The target is a DUF5082 domain-containing protein from Enterococcus.

Target sequence: MSPEEQKKKQRQATEEYEQDKRALQQTQKKMEEEVEHFKKDTEKLMDKVLYLTKNDSWDKRSFYRQMEESQATIQSETRRFTQKIEETQNELRRTYQRNIEKIDQTEGTT

Starting nanobody, numbered sequentially rather than by an antibody scheme: QVQLQESGGGLVQPGGSLRLSCAASGDFFGIFAMGWYRQAPGHQRELVAVKILRSITTYTESVKGRFTISRDNARKMVYLQMNSLKPEDTAVYYCNAGLALPSGPSERDFDYWGQGTQVTVSS

In silico complex, binder last:
């Protein structure tokens, strides 16, 4: 493989890696924005329910428990999503490093 | 939500070839991995090939050099070219799409599966 072909393969590998890296980062960011939006909407709903029922005699503890369980579920799913993104980022980096190492070791072959 | 539809299975003689196709539809947010699993009667579903993003391609050892996965992101398609087929390749082949490689058989969050297409390799 010529030095020019070697550099071209290195640039191509780097471009693919950077595109994949950005895709993962953008997906994580969008998930974080959706979770934040959901939290804000949940808080607004809570405030409205409590305001509209402020003169009612009812057991609010069941309502608060359901909201707490919903928040715990979202936090758990967010953590799992983030862990999968991080695992994929690590595999992406390892694959890129192996690809660059192979290209660096392939000189004058055929 | 993502829906997957496989096609291209069938009966073929040993040494023959088949090309499986999987068409995807729906919301592809967070879908990085597309690939193929297979399940023979009495066996657990096993990975055949998966492509994660542009850079990561993985094959199970028994199909390396014989099978080729390819992906058309614009058309939301994944393909499996299967050459030099053996009786041991007989199985139902499932298209899979998800956030990343499944970590094990209990990883159901963020994973979508097709209905499967039968591949039978027999003389």
């Amino acid at each position: 493989m010529s030095p020019e072909e070697q550099k071209k393969k290195q640039r191509q590998a780097t471009e693919e890696y950077e595109q994949d890296k950005r895709a993962l980062q953008q997906t994580q960011k969008k998930m974080e924005e959706e979770v934040e939006h959901f939290k804000k909407d949940t808080e607004k709903l809570m405030d409205k329910v409590l305001y509209l029922t402020k003169n009612d005699s009812w057991d609010k503890r069941s309502f608060y428990r359901q909201m707490e369980e919903s928040q715990a579920t979202i936090q758990s799913e967010t953590r799992r999503f983030t862990q999968k993104i991080e695992e994929t980022q690590n595999e992406l980096r390892r694959t890129y490093q192996r690809n660059i190492e192979k290209i660096d070791q392939t000189e004058g072959t055929t | 939500q993502v829906q997957l539809q496989e096609s291209g299975g069938g009966l073929v003689q040993p040494g023959g070839s088949l090309r499986l196709s999987c068409a995807a539809s729906g919301d592809f947010f967070g879908i990085f991995a597309m690939g193929w699993y297979r399940q023979a009667p009495g066996h657990q579903r096993e990975l055949v090939a998966v492509k994660i993003l542009r850079s990561i391609t993985t094959y199970t050892e028994s199909v390396k050099g014989r099978f080729t996965i390819s992906r058309d992101n614009a058309r939301k398609m994944v393909y499996l070219q299967m050459n030099s087929l053996k009786p041991e390749d007989t199985a139902v082949y499932y298209c899979n799409a998800g956030l990343a490689l499944p970590s094990g058989p209990s990883e159901r969050d963020f994973d979508y599966w097709g209905q499967g297409t039968q591949v039978t390799v027999s003389s």

Every structure and binding outcome described here is a computational prediction, not a measurement.

## Design 1: D109→N

In the binder's CDR3 loop, D109 rests against target R80 and forms a salt bridge with it, but also lies near the like-charged E77. Does D109→N compromise binding?

Result: Yes, predicted binding is weaker, and the starting design remains the current lead. The variant cannot be placed reliably on the target. The salt bridge is probably worth more than any relief from repulsion.

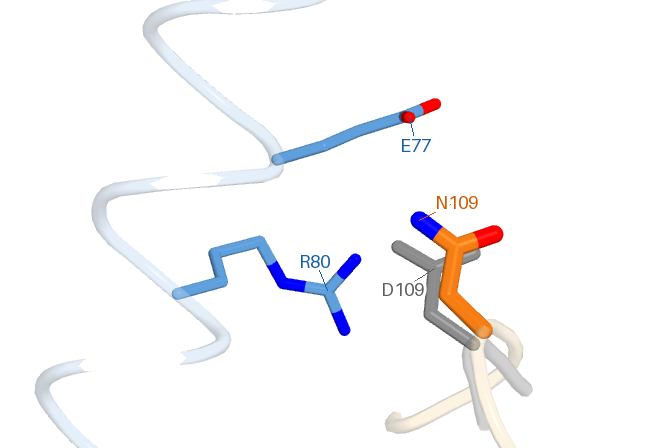
D109→N beside target E77 and R80, with the old side chain gray, the new one orange and target residues blue. Each close-up shows one of several predicted models, with close polar atoms joined by dashes; the text follows the consensus of the predictions, so the two can differ.

## Design 2: F28→L and R54→N

Binder F28, in CDR1, has no steady target contact. R54, in CDR2, hydrogen-bonds to target Q19 and meets D20 through packing and a backbone hydrogen bond. Is binding preserved with F28→L and R54→N?

Result: Preserved and improved, in the prediction, so this becomes the current lead. L28 likewise makes no lasting contact, while N54 keeps the backbone bond and adds a hydrogen bond to target D20. A short amide may suit that carboxylate, though neither edit is tested alone.

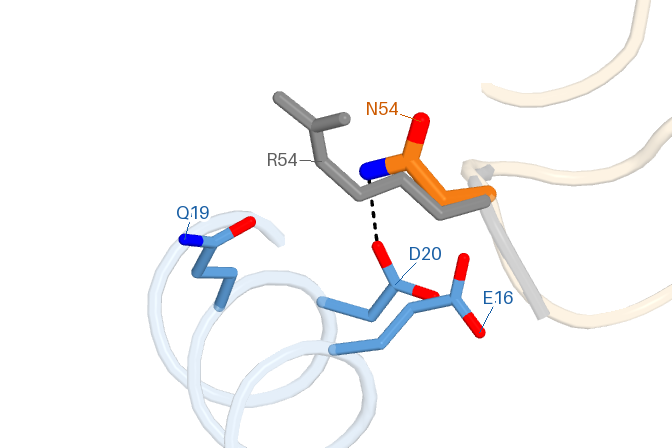
R54→N with target E16, Q19 and D20.

## Design 3: L53→G

Binder L53, in CDR2, lies against target D20 and L24. Which binds more strongly, the L53→G variant or the current lead?

Result: The variant is predicted to be stronger, and the edit is carried forward. G53 only grazes target D20, but binder F32 trades target T27 and I85 for D20, A23 and T88. Removing the leucine side chain seems to let the aromatic ring settle into a better spot.

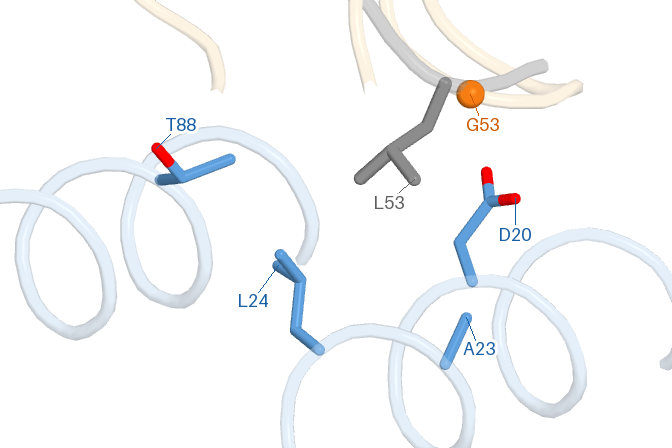
L53→G with target D20, A23, L24 and T88.

## Design 4: L99→M and R108→H

In CDR3, L99 packs against target F81, K84 and I85, and binder R108 makes a backbone hydrogen bond to target R80. Should L99→M with R108→H count as a gain in binding?

Result: No, computed binding is about the same, and the current lead stays. M99 keeps leucine's partners and reaches target L24, while H108 has no steady contact. Binder S55 gains target E16, and binder F32 loses target A23. Methionine plausibly fills the same hydrophobic role, although opposing effects could be cancelling.

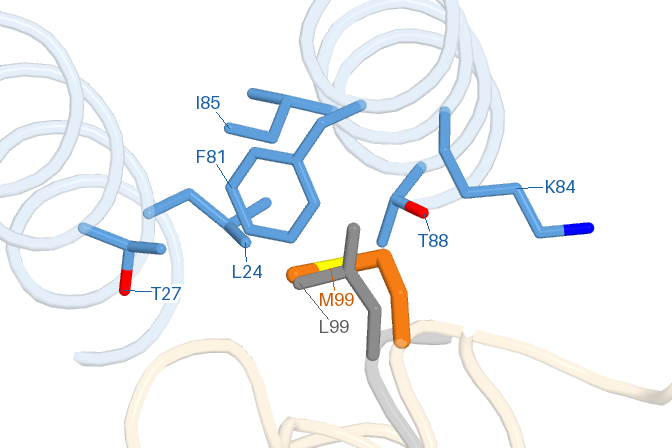
L99→M with target L24, F81, K84 and I85.

## Design 5: F32→W and I56→L

Binder F32, in CDR1, sits among target D20, A23, L24, T88 and L92. I56, in CDR2, leans on target E91, L92 and T95. Do F32→W and I56→L compromise binding?

Result: Yes, predicted binding falls sharply, and neither edit is kept. No dependable bound arrangement emerges. Tryptophan may be too large, or leucine's different branching may fit poorly; the two effects cannot be separated.

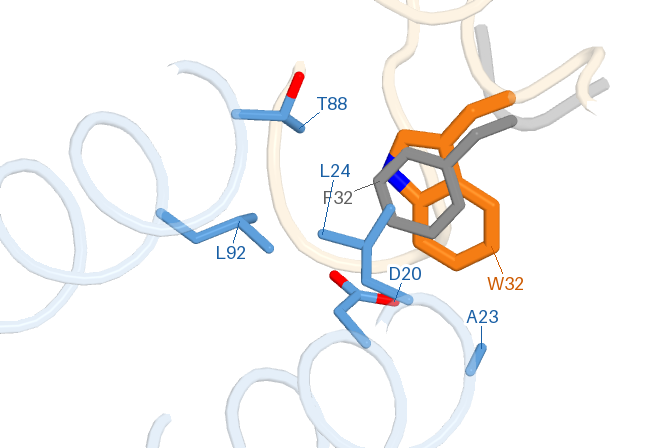
F32→W with target D20, A23, L24, T88 and L92.

## Design 6: I52→F

Binder I52, in CDR2, only brushes target D20 and T88. Is binding preserved in the I52→F variant?

Result: No, it is predicted to be reduced, and the current lead stands. F52 packs against target T88 and L92, and binder S55 and A100 pick up contacts. However, binder F32 loses target A23 and L92, and binder I56 loses target E91. The new ring may displace neighbors that were already well seated.

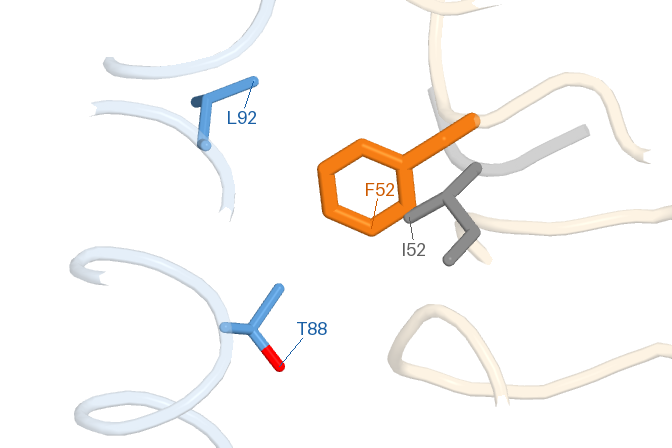
I52→F with target T88 and L92.

## Design 7: S55→D

Binder S55, in CDR2, hydrogen-bonds to target D20 through both backbone and side chain. How does S55→D rank against the current lead?

Result: The current lead is predicted to bind far more strongly and is retained. The variant docks differently, leaving D55 without a steady partner. A carboxylate in place of the hydroxyl probably repels target D20.

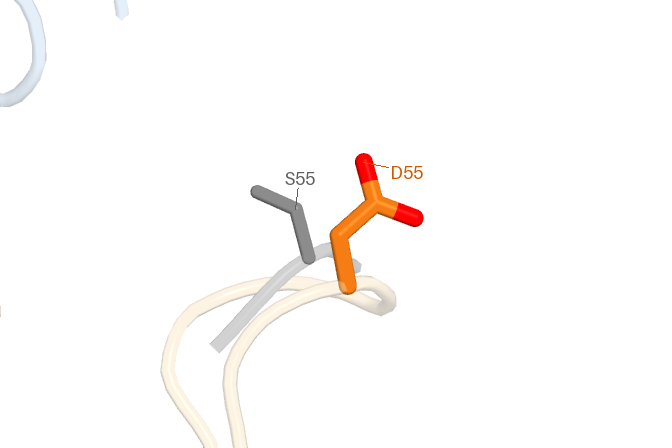
S55→D, with the old binder laid onto the new pose and no target residue near enough to draw.

## Design 8: I56→R and L99→M

Binder I56 contacts target E91, L92 and T95, while binder L99 contacts target F81, K84 and I85. Is I56→R with L99→M a gain-of-binding variant?

Result: No, it loses much of its predicted binding, and both edits are dropped. Its placement on the target is uncertain. Because M99 is tolerated in design 4, suspicion falls on the long, charged arginine replacing compact hydrophobic packing, though that edit is not isolated.

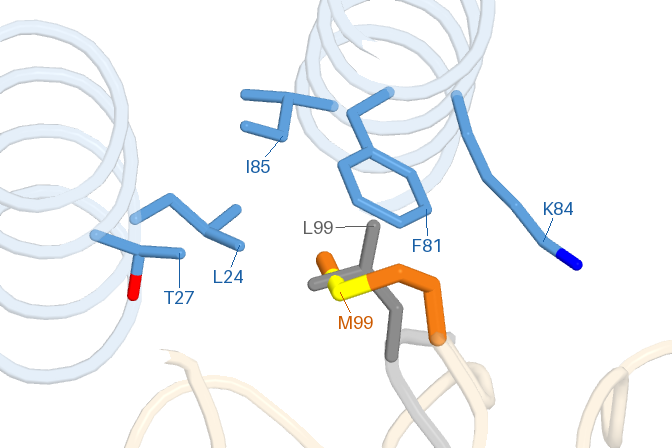
L99→M with target L24, T27, F81, K84 and I85.

## Design 9: G53→S

Binder G53 makes only glancing contact with target D20. Does G53→S compromise binding?

Result: Yes, severely in the prediction, so glycine stays. There is no trustworthy complex to inspect. Size alone is an unlikely explanation, since the larger leucine docks in earlier designs. Serine may disturb the loop's shape or binder F32 without offering leucine's hydrophobic packing in return.

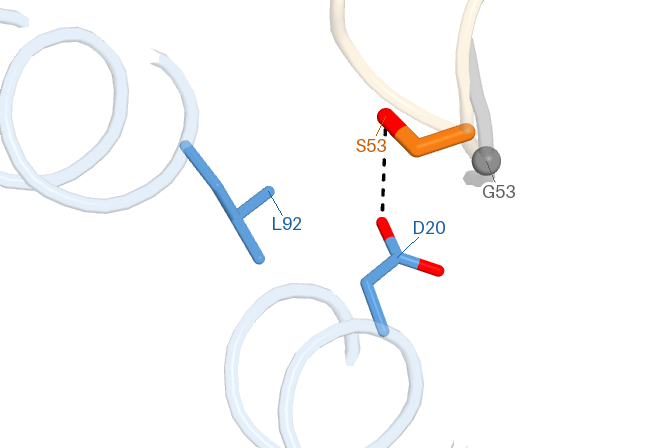
G53→S with target D20 and L92.

## Design 10: F32→Q

The ring of binder F32 spans two helical stretches of the target, touching D20, A23 and L24 on one and T88 and L92 on the other. Is binding preserved with F32→Q?

Result: No, modelled binding is greatly reduced, and the current lead is unchanged. Q32 retains only target L24 and adds a hydrogen bond to T27. That polar contact apparently cannot replace a broad nonpolar surface bridging both stretches.

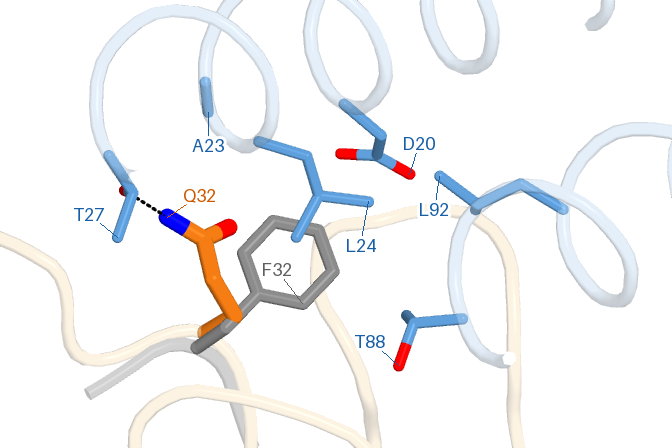
F32→Q with target D20, A23, L24, T27, T88 and L92.

## Design 11: G53→Y

Binder G53, which has no side chain, scarcely reaches target D20. Which binds more strongly, the G53→Y variant or the current lead?

Result: The current lead, by a wide predicted margin, so the edit is discarded. The variant finds no convincing position on the target. A bulky, rigid ring may crowd binder F32 or strain the CDR2 backbone.

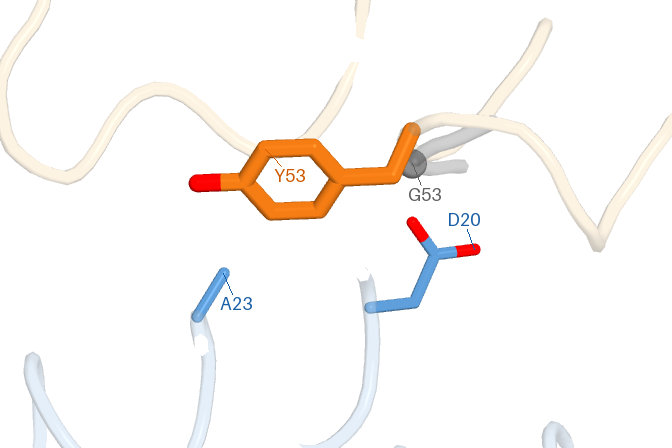
G53→Y with target D20 and A23.

## Design 12: L101→F

Binder L101, in CDR3, lightly touches target K84. Should L101→F be considered a gain-of-binding variant?

Result: No, the predicted effect is neutral, and leucine is retained. F101 makes a backbone hydrogen bond to target K84, and binder S103 also bonds to that lysine. The ring itself finds no steady packing, which may explain why its extra bulk brings no benefit.

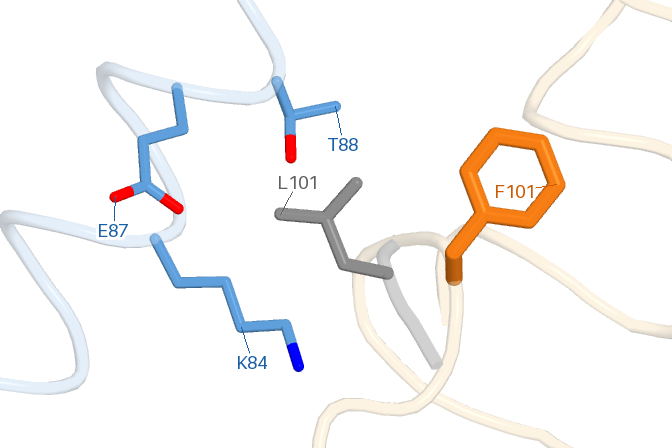
L101→F with target K84, E87 and T88.

## Design 13: F29→Y and F32→K

In CDR1, F29 lies against target T27, K30, M31 and F81, while binder F32 covers target D20, A23, L24, T88 and L92. Do F29→Y and F32→K compromise binding?

Result: Yes, computed binding is far weaker, and neither edit goes forward. No reliable docking is found. Losing the ring at position 32 is a likely cause, as with glutamine, but the added hydroxyl at position 29 could also contribute.

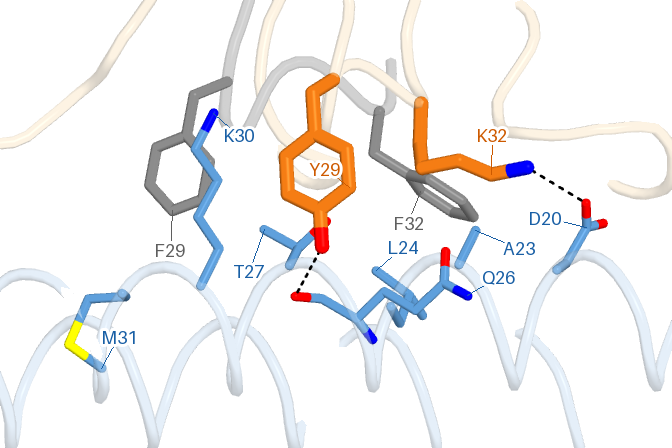
F29→Y and F32→K with target D20, A23, L24, T27, K30 and M31.

## Design 14: S55→V

Both the hydroxyl and the backbone of binder S55 bond to target D20. Is binding preserved in the S55→V variant?

Result: It is predicted to improve, making this the current lead. V55 keeps the backbone bond and packs against target E16, Y17, L92 and T95. Binder N54 now rests on target D20, while target K84 gains a hydrogen bond from binder S103 and a salt bridge from binder D109. Valine seems to fill a partly hydrophobic patch, outweighing the lost hydroxyl without bringing aspartate's charge.

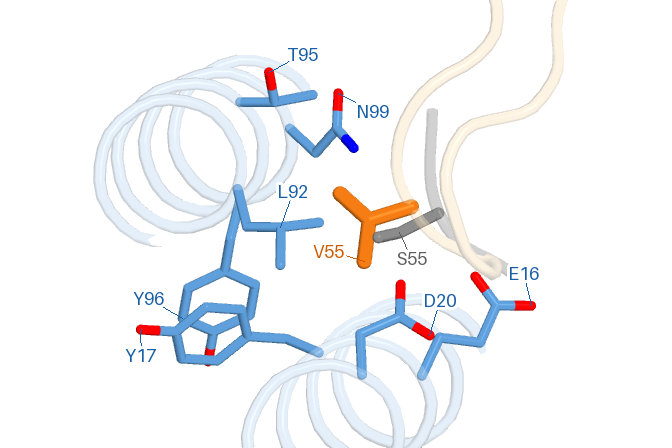
S55→V with target E16, Y17, D20, L92 and T95.

## Design 15: G53→H

With V55 now nearby, binder G53 still just skims target D20. How does G53→H rank against the current lead?

Result: The current lead is expected to bind much more strongly and keeps its place. The variant's contacts cannot be assigned with confidence. As with serine and tyrosine, the loop may miss the space or backbone freedom that glycine provides.

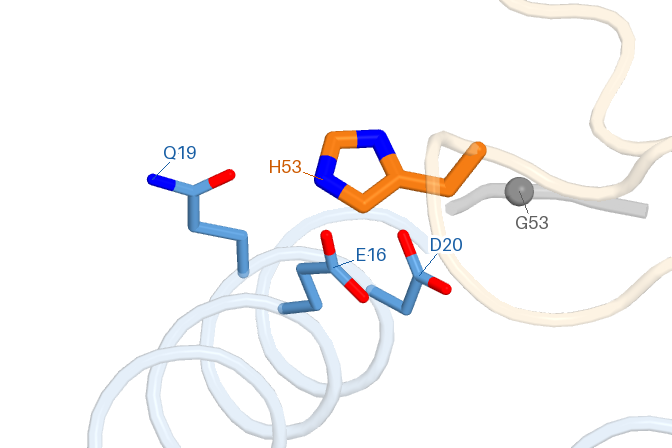
G53→H, with the variant laid onto the earlier design's pose near target E16, Q19 and D20.

## Design 16: S103→T

Binder S103, in CDR3, hydrogen-bonds to target K84. Does S103→T count as a gain in binding?

Result: No, predicted binding is essentially unchanged, and serine stays. T103 makes the same bond, and its extra methyl group appears to add nothing.

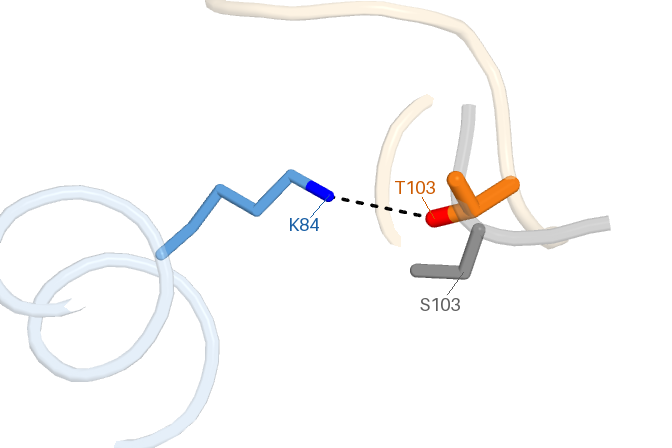
S103→T with target K84.

## Design 17: L99→R

Binder L99 nestles against target F81, K84 and I85. Does L99→R compromise binding?

Result: Yes, the predicted loss is large, and the current lead holds. The binder shifts, and R99 has no stable contact. Binder F29, F32 and S103 lose target M31, A23 and K84, respectively. A positive charge probably suits neither the hydrophobic patch nor the lysine beside it.

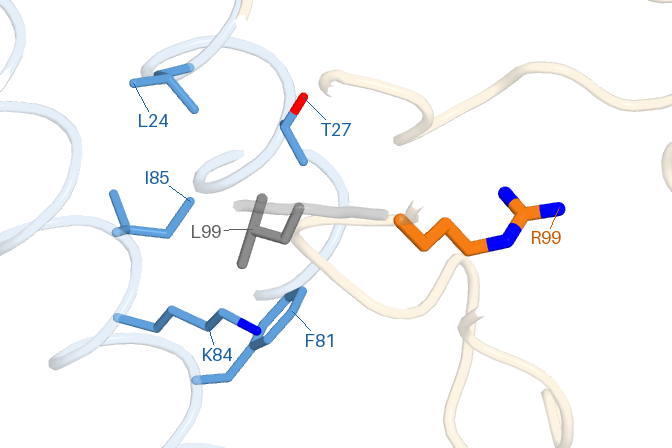
L99→R with target L24, T27, F81, K84 and I85.

## Design 18: A100→G

Binder A100, in CDR3, has only marginal contact with target K84 and T88. Is binding preserved with A100→G?

Result: Preserved and improved in the model, so this becomes the current lead. G100 remains just as marginal, but neighboring L99 gains a backbone hydrogen bond to target T88. Glycine may let the loop adjust enough to form it.

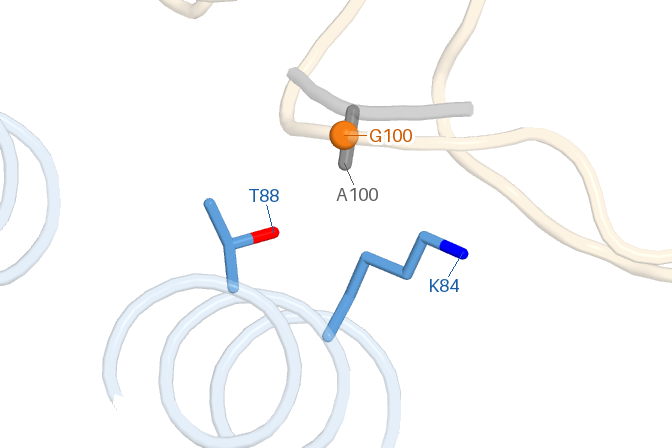
A100→G with target K84 and T88.

## The overall best

Design 18 is the best overall, carrying F28→L, L53→G, R54→N, S55→V and A100→G. Its interface is confidently modelled, and its predicted binding is far better than the starting design's.

Final sequence: QVQLQESGGGLVQPGGSLRLSCAASGDLFGIFAMGWYRQAPGHQRELVAVKIGNVITTYTESVKGRFTISRDNARKMVYLQMNSLKPEDTAVYYCNAGLGLPSGPSERDFDYWGQGTQVTVSS

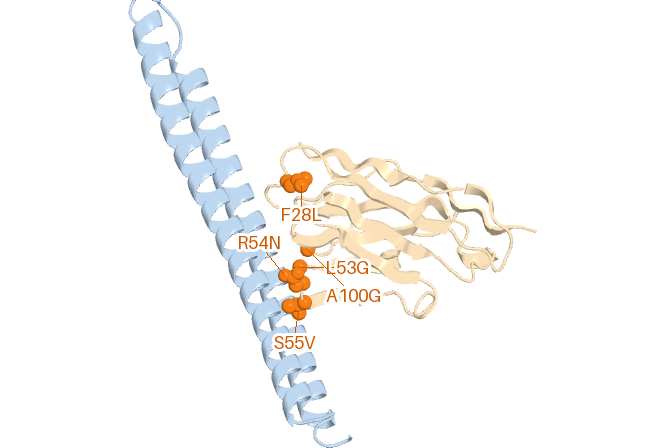
The whole final complex, with the target pale blue, the binder pale orange and side chains that differ from the start as orange spheres.

## What this target wants

The predictions favor hydrophobic side chains spread across the target's helices. Binder F32 bridges target L24 and L92, and a small nonpolar V55 fits by target Y17 and L92. Position 99 suits leucine, or probably methionine, against target F81 and I85. Binder F29 and I56 extend this surface, though neither is edited alone.

Around that packing, the favored designs hydrogen-bond to target D20 through binder N54 and the backbone at 55, and keep an acidic D109 near target R80 and K84. Glycine is preferred at binder positions 53 and 100, apparently because it helps other residues engage.

The predictions argue against replacing binder G53, enlarging I52 to a ring or neutralizing D109. They also disfavor a polar residue in place of F32, a negative charge at 55 and a positive charge at 99 or, less certainly, at 56.